The target was a cupin from Pseudomonadota. The site addressed by the binder consisted mostly of two loop segments, one carrying an aspartate and the other combining prolines and hydrophobic residues with lysines.

Target sequence: MRLSIQTLSIFTSFAFLIVPFFTQAHDSNTAAGINVEKLLETEKSWDGVFYQEYPKGTPQLSILKITIAPNTSLDWHEHPVPNAAYVLDGVLTAEKKSSGEKRLLKAGEVVSEMVDSAHRGYTGKEGVTLLVFYAGQKGIPLSKPVK

Starting design, a 70-residue helical minibinder: SEEEIEEFLKEKLKAMIEEGADNPYLAEDIKTILEVGNPKQQLEMMAASYASGPDDPNIKRIREFLESLE

Co-folded model of the target and the binder:
Amino acid sequence: MRLSIQTLSIFTSFAFLIVPFFTQAHDSNTAAGINVEKLLETEKSWDGVFYQEYPKGTPQLSILKITIAPNTSLDWHEHPVPNAAYVLDGVLTAEKKSSGEKRLLKAGEVVSEMVDSAHRGYTGKEGVTLLVFYAGQKGIPLSKPVK
Amino acid sequence: SEEEIEEFLKEKLKAMIEEGADNPYLAEDIKTILEVGNPKQQLEMMAASYASGPDDPNIKRIREFLESLE
Repeated sequence: MRLSIQTLSIFTSFAFLIVPFFTQAHDSNTAAGINVEKLLETEKSWDGVFYQEYPKGTPQLSILKITIAPNTSLDWHEHPVPNAAYVLDGVLTAEKKSSGEKRLLKAGEVVSEMVDSAHRGYTGKEGVTLLVFYAGQKGIPLSKPVK
Repeated sequence: SEEEIEEFLKEKLKAMIEEGADNPYLAEDIKTILEVGNPKQQLEMMAASYASGPDDPNIKRIREFLESLE
């Protein structure tokens, strides 16, 4: 019982396994000591609708940190101002009311949110923590309930 | 019960409208919430959506009310 060669030859053909290629991901850092990743750049909300104009009044920037518990749905709402969300942790499903179209978002992902169109977010077994940036206008609320 | 809390919140919201809320965005949103329900979540979203530290007495009342539930 000395024929050990056959078991080695079959699985050695899997030697192109990408394990060494994971070390190449560390090369994303530049010699300049910075790393830049563009997370979002778009003229459209996630449902493919073009944004109109930025608000023309006095600019008012807002960032909300929103925590949504597991198995929780936000009610339908609209945003009157441009906004984008970043998922810090957990999982969110975004849903468009008019079509039922959905987008699943995980930690590290971003979404260009809908303006003047009814939508909601909800969670499954995981809650979610979001940062939401609003390019708003003084005197205009960030969110409005809808029927 | 949660239904009793919801009914209490609806009565508070009606009183705010009757007291002559003078913020037209706020008055419109309160009326919508009374139609669609779920006033506790909607009040949290409303409080976060309007300018912080507001001079609007109705926003101040909503924030104080939400704090009293904790």

All structures were computer models, and every effect on binding was predicted from them rather than measured. In the starting design, binder helix 2 lay along target P141 and K144 to K147. Helix 3 and the loop before it met target S73 to D75 and P141 to S143. Each step mutated the best design so far, called the reference, and was compared with it.

## Step 1: Q41M and S49Q

With Q41M and S49Q, the binder was predicted to hold the target much less firmly. In helix 3, Q41 had hydrogen-bonded to the backbone of target S73 and D75, and S49 had fitted against target L142 and S143. The variant could not be placed reliably. Methionine cannot replace those hydrogen bonds and glutamine may have crowded position 49, but the effects were not separated.

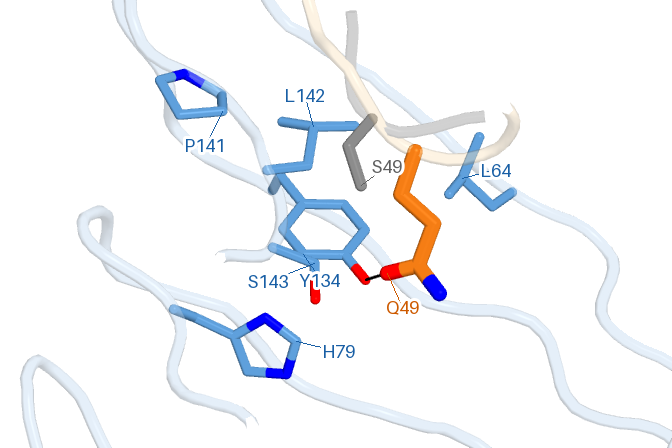
S49Q near target P141, L142 and S143, with the old side chain gray, the new one orange and target residues blue. Here and below, any dashes link polar atoms that lie close in one sampled model; the text goes by what most predictions agree on, which may be fewer bonds.

## Step 2: I17L and A27K

When I17L and A27K were made, predicted binding was better, and this variant became the reference. Neither position, in helices 1 and 2 respectively, touched the target consistently before or after, and binder D29 lost its salt bridge to target K144. The contacts did not explain the gain.

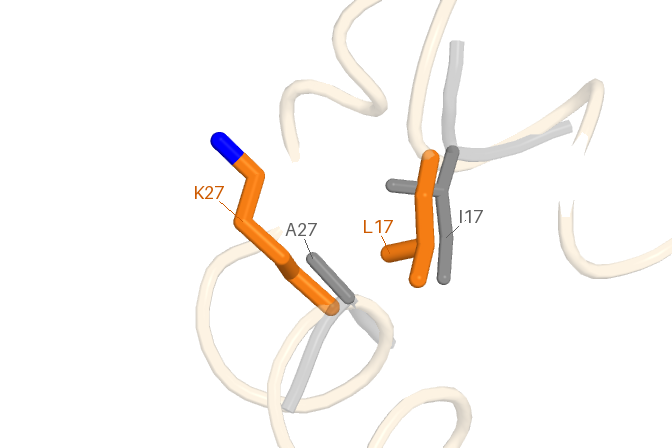
I17L and A27K, with no target residue near enough to be drawn.

## Step 3: E28R and V36A

E28R and V36A together were expected to weaken binding greatly. In helix 2, E28 had formed a salt bridge with target K144, and V36 had rested against target K147. No dependable binding geometry emerged. Arginine facing lysine was a plausible cause, although the smaller alanine could also have contributed.

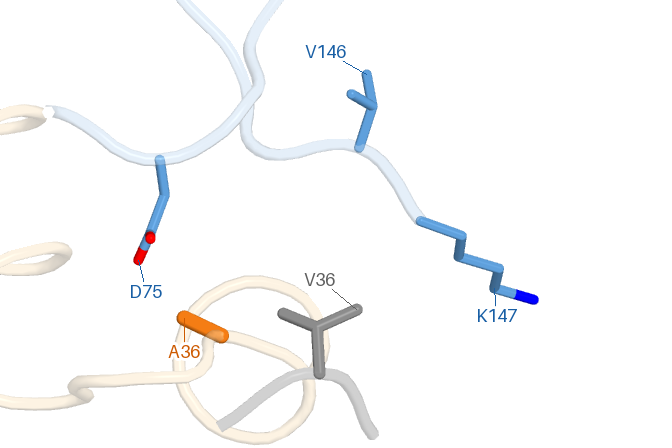
V36A laid onto the earlier design's pose, with target D75, V146 and K147.

## Step 4: S49A

The S49A variant showed better predicted binding and became the reference. Alanine kept the backbone-to-backbone hydrogen bond with target L142 and the contact with S143, while giving up serine's packing against L142. The serine hydroxyl was evidently dispensable. Alanine's stronger preference for helices may have steadied the backbone that made the hydrogen bond.

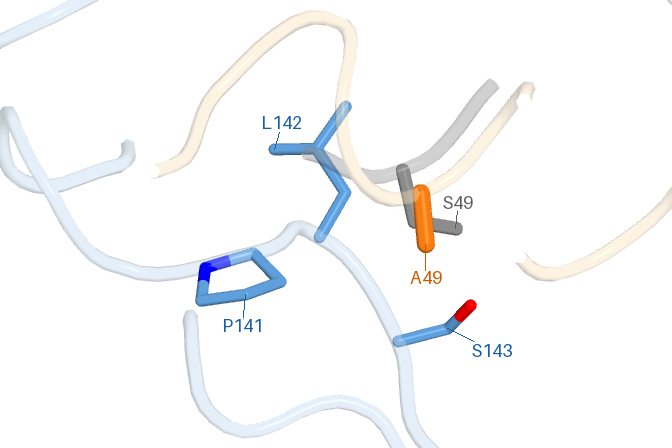
S49A beside target P141, L142 and S143.

## Step 5: V36K

The V36K variant lost much of its predicted affinity. Valine, late in helix 2, had only grazed target V146 and K147. The new lysine lay against K147, as did binder T32, while binder E35 lost its packing there and binder P54 left target G139. Placing one positive charge beside another probably outweighed the added contact.

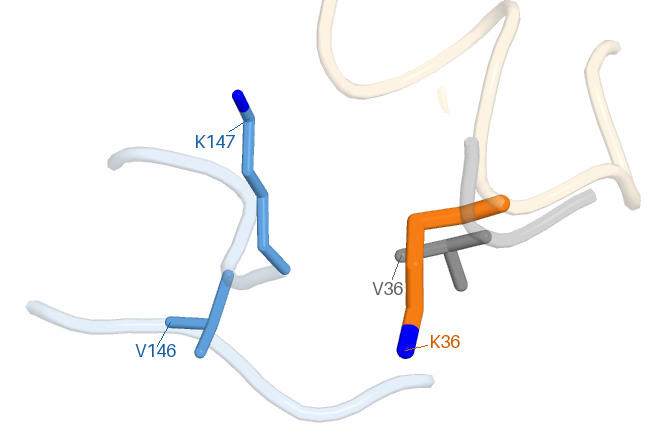
V36K beside target V146 and K147.

## Step 6: D29H

For D29H, the computed affinity was sharply lowered relative to the reference. Histidine touched target P145 as aspartate had, but the rest of helix 2 loosened: E28 lost its salt bridge to target K144, I33 left P145, and E35 lost its packing against K147. A bulkier side chain without negative charge seemed ill-suited to this lysine-bearing loop.

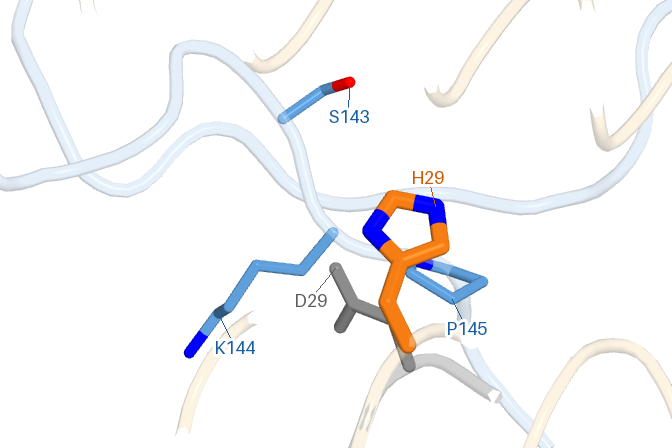
D29H beside target S143, K144 and P145.

## Step 7: G53M

With G53M, the binder was predicted to hold the target about as firmly, and the reference was kept. Glycine, in the loop after helix 3, had scarcely reached target G139, I140 and P141. Methionine lay against this nonpolar stretch, but neighboring binder P54 lost contact with G139, which may have offset any benefit.

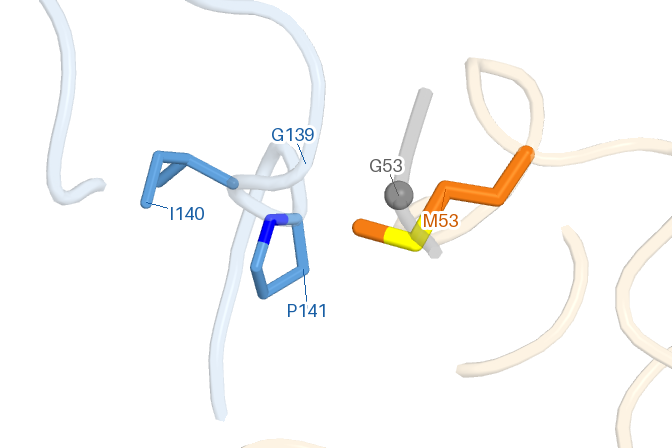
G53M beside target G139, I140 and P141.

## Step 8: Q41R

When Q41R was made, predicted binding was poorer. Arginine retained the hydrogen bond to the backbone of target S73 but lost that to D75 and the contact with L74. Binder M45 gained contact with L74 and D75, while N38 lost its packing against D75 and E28 its bridge to target K144. Glutamine's amide, both donor and acceptor, apparently matched this backbone better.

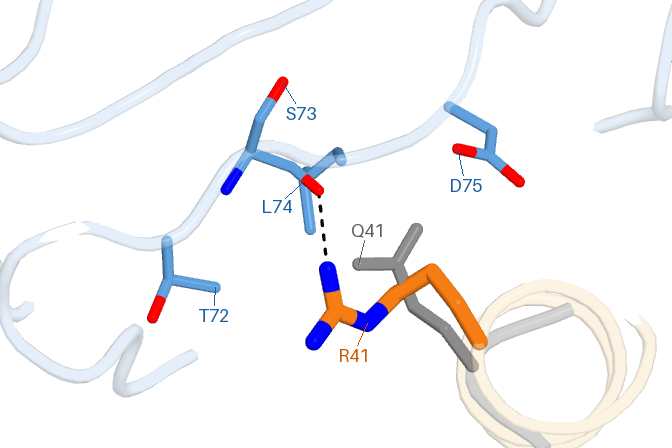
Q41R beside target T72, S73, L74 and D75.

## Step 9: Y25N and A49S

Y25N and A49S together were expected to weaken binding. The Y25 ring in helix 2 had rested on target P141, which asparagine only brushed. Serine regained its earlier contacts with target L142 and S143, and binder D29 again paired with K144. Step 4 had already favored alanine over serine, so the cost of losing the ring remained uncertain.

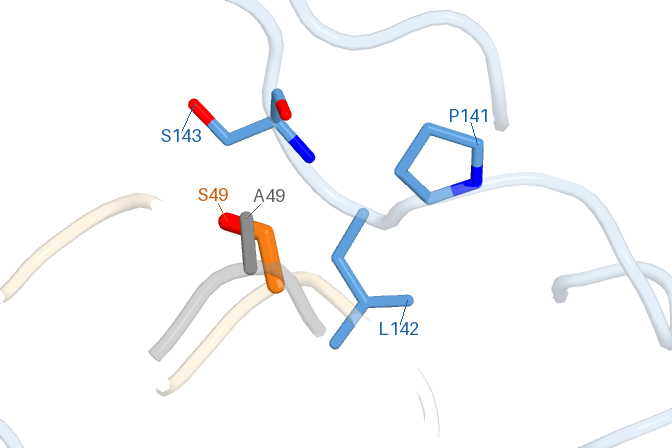
A49S beside target P141, L142 and S143.

## Step 10: E35Q, Q42E and A49V

The variant combining E35Q, Q42E and A49V showed far poorer predicted binding, and its position on the target was uncertain. E35Q removed the charge paired with target K147. Q42E put an acid where glutamine had hydrogen-bonded to target D75, and A49V added a branched side chain close to the backbone of target L142. Any of these could have been responsible.

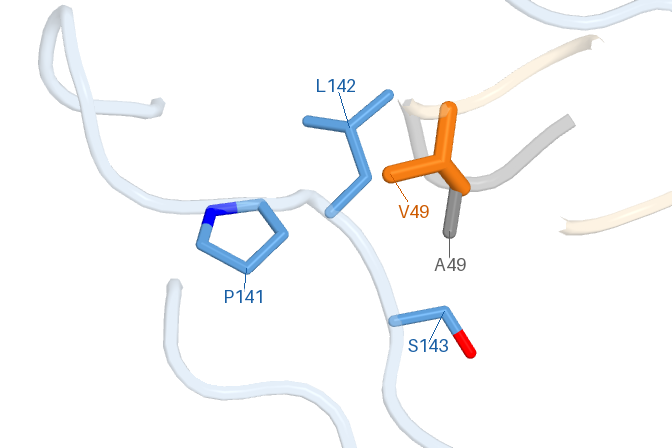
A49V beside target P141, L142 and S143.

## Step 11: E28K and Q42K

The E28K and Q42K variant lost a great deal of predicted affinity and had no reliable bound arrangement. Lysine at 42 might in principle have paired with target D75, but lysine at 28 replaced a salt bridge to target K144 with like charges. This echoed step 3, although neither step changed position 28 alone.

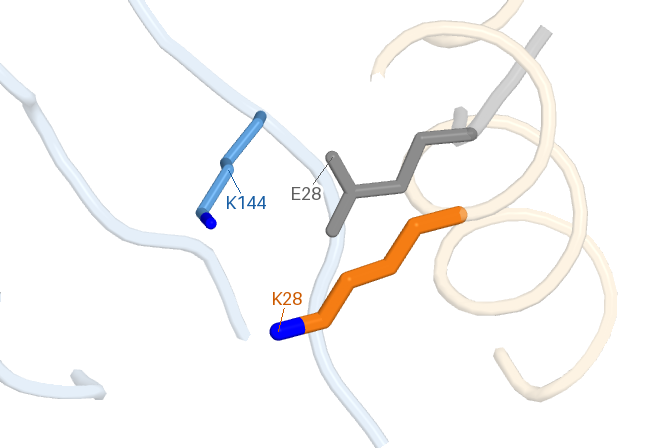
E28K laid onto the earlier design's pose, with target K144.

## Step 12: Y25R, E35L and G53I

For Y25R, E35L and G53I together, the computed affinity was greatly lowered. The mutations removed the ring against target P141 and the charge paired with K147, and put a branched residue in the loop facing G139 to P141. The complex could not be modelled with confidence, so their individual effects remained unknown.

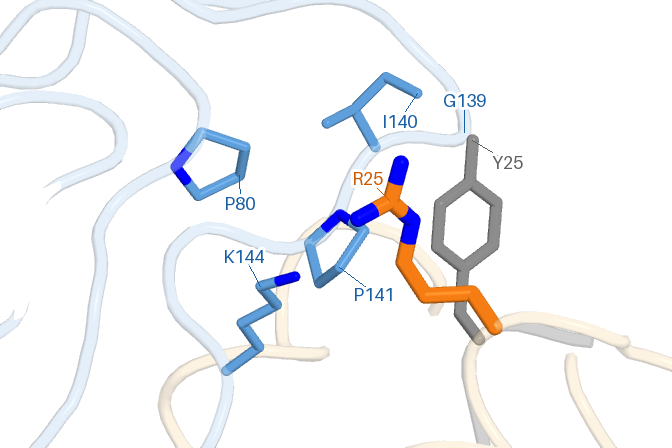
Y25R near target G139, I140, P141 and K144.

## Step 13: Q41V, Q42D and G53D

With Q41V, Q42D and G53D, the binder was predicted to hold the target less firmly. Valine still touched target L74 but lost glutamine's hydrogen bonds to the target backbone. D42 placed a negative charge beside target D75, from which binder N38 withdrew, while D53 made no lasting contact and P54 left target G139. New contacts from binder M45 to L74 and D75 apparently did not make up for the lost polar network.

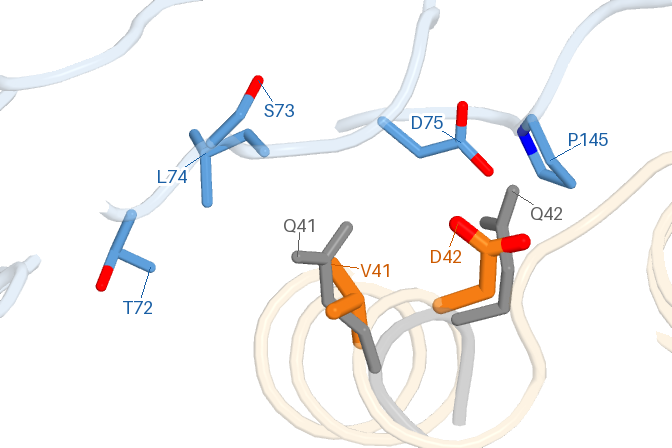
Q41V and Q42D near target T72, S73, L74 and D75.

## Step 14: E35Q and A49L

When E35Q and A49L were made, predicted binding was far poorer, and no trustworthy placement was found. As in step 10, the acid facing target K147 was neutralized while the alanine against target S143 was enlarged. Lost charge pairing and crowding therefore remained equally plausible explanations.

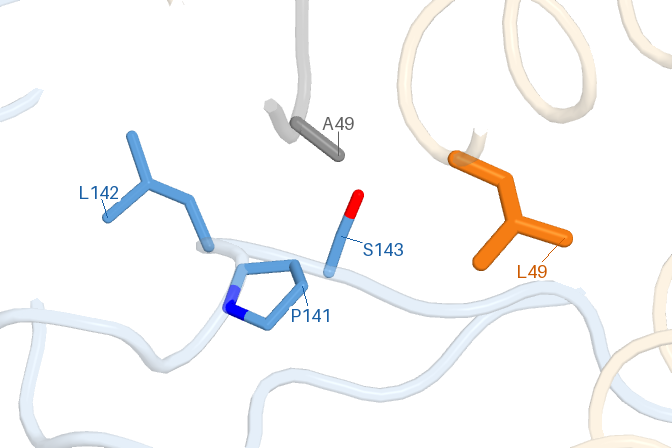
A49L laid onto the earlier design's pose, with target P141, L142 and S143.

## Step 15: V36L and A48P

V36L and A48P together were expected to weaken binding severely, and the variant's docking was uncertain. V36 had made only marginal contact with target V146 and K147, as had A48 with target L64 and L142. Proline may have distorted helix 3 just before the backbone hydrogen bond of A49, although an effect of leucine could not be excluded.

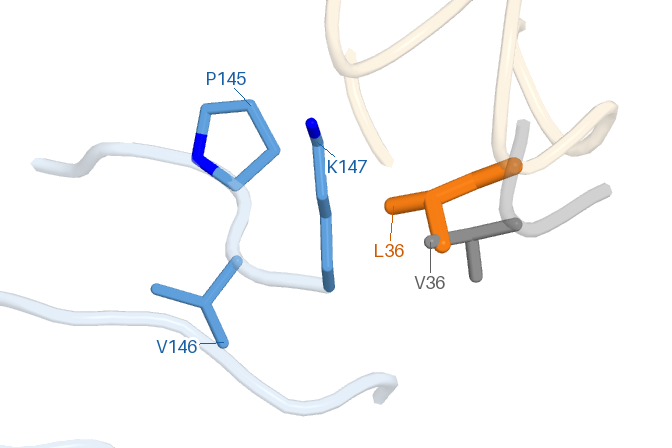
V36L beside target P145, V146 and K147.

## Step 16: A48F and P54N

The A48F and P54N variant showed much poorer predicted binding. Despite its size, phenylalanine made no more than alanine's glancing contact with target L64 and L142. Asparagine lost the contacts that proline had made with target G139 and P141 and may have left the binder loop more flexible. Neither mutation was tested alone.

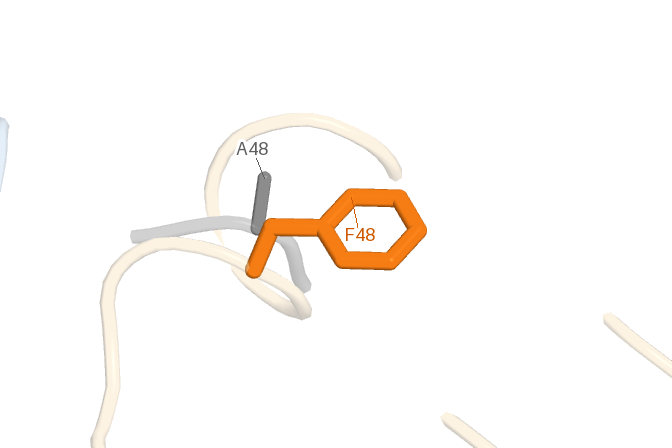
A48F, with no target residue near enough to be drawn.

## Step 17: M45T

The M45T variant lost predicted affinity. Methionine had reached from helix 3 to target H77, whereas threonine only skimmed target S143. Binder A49 gained contact with target L142, without recovering the loss. The shorter, polar side chain was probably unable to span the gap that methionine filled.

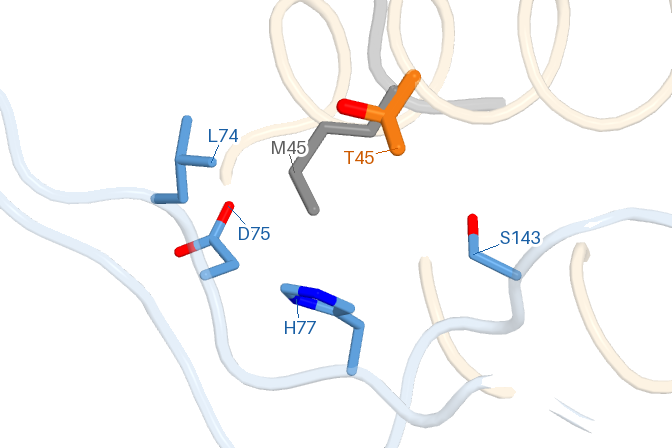
M45T near target L74, D75, H77 and S143.

## Step 18: F8L, L9S and G53M

For F8L, L9S and G53M together, the computed affinity was raised, and the variant became the reference. M53 again lay along target G139, I140 and P141, and binder M45 gained contact with D75. Binder E28 lost its bridge to target K144, and P54 left G139. Because G53M alone had been neutral, the gain seemed to require one or both helix 1 mutations. Neither position touched the target consistently, so their role was unexplained.

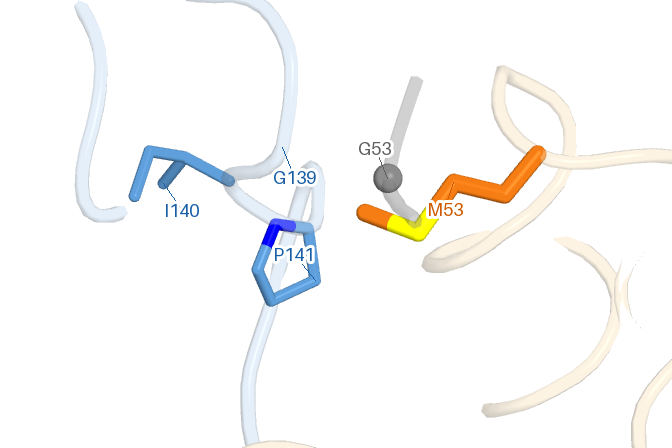
G53M beside target G139, I140 and P141, with the old binder laid onto the new pose.

## Step 19: Y25T, Q41N and Q42S

With Y25T, Q41N and Q42S, the binder was predicted to hold the target far less firmly. Threonine hardly reached target P141, where tyrosine had covered I140 and P141. N41 lost glutamine's hydrogen bonds to the backbone of target S73 and D75. S42 still hydrogen-bonded to D75, but binder N38 no longer did. Shortening side chains at both target loops probably left too little contact.

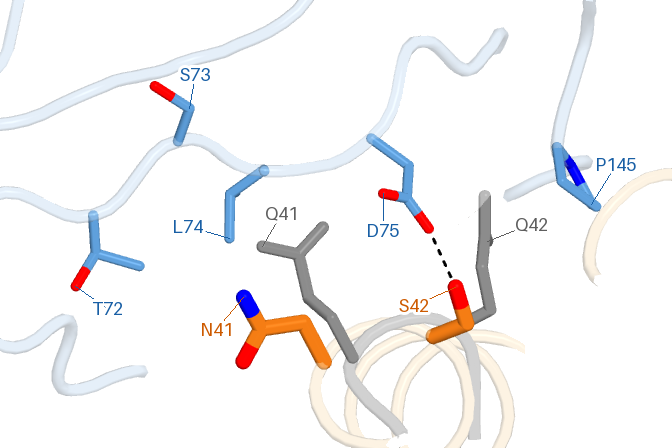
Q41N and Q42S near target T72, S73, L74 and D75.

## The resulting design

The best design came from step 18 and carried F8L, L9S, I17L, A27K, S49A and G53M. Its interface was modelled with confidence, and its predicted binding was far better than that of the starting design.

Final sequence: SEEEIEELSKEKLKAMLEEGADNPYLKEDIKTILEVGNPKQQLEMMAAAYASMPDDPNIKRIREFLESLE

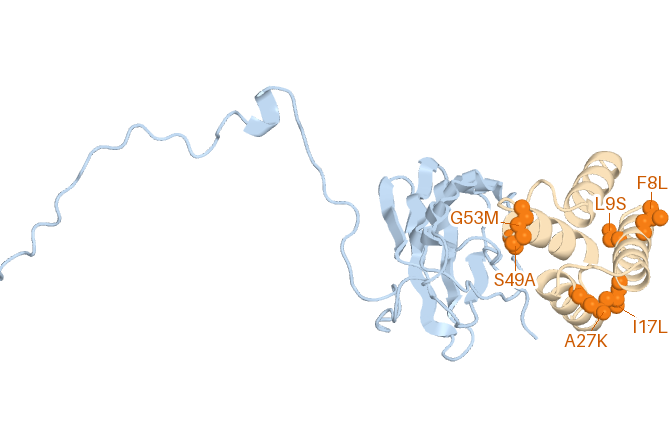
The final complex, with the target pale blue, the binder pale orange and side chains that differ from the start as orange spheres.

Around target S73 to D75, the predictions favored neutral amides at binder N38, Q41 and Q42, with M45 long enough to reach target H77. Single mutations supported glutamine at 41 and methionine at 45. Acids at 42, facing D75, appeared only in combinations that fared worse.

Along target G139 to S143, the predictions favored a small residue at binder position 49, with alanine better than serine and the backbone hydrogen bond to L142 preserved. Binder Y25, Y50 and M53 covered the nonpolar surface around P141, although methionine brought no gain alone. Every variant that replaced Y25 or put a residue larger than serine at 49 fared worse, always alongside other mutations.

Along target K144 to K147, the predictions favored an acidic helix 2, with D29, T32 and I33 against P145, E35 paired with K147, and an uncharged V36. The salt bridges to K144 were dispensable, but variants with a positive residue at 28 fared badly. Overall, the predictions argued against placing like charges together, adding bulk at 29 or 49, putting proline within helix 3, and shortening the side chains that reached the target loops.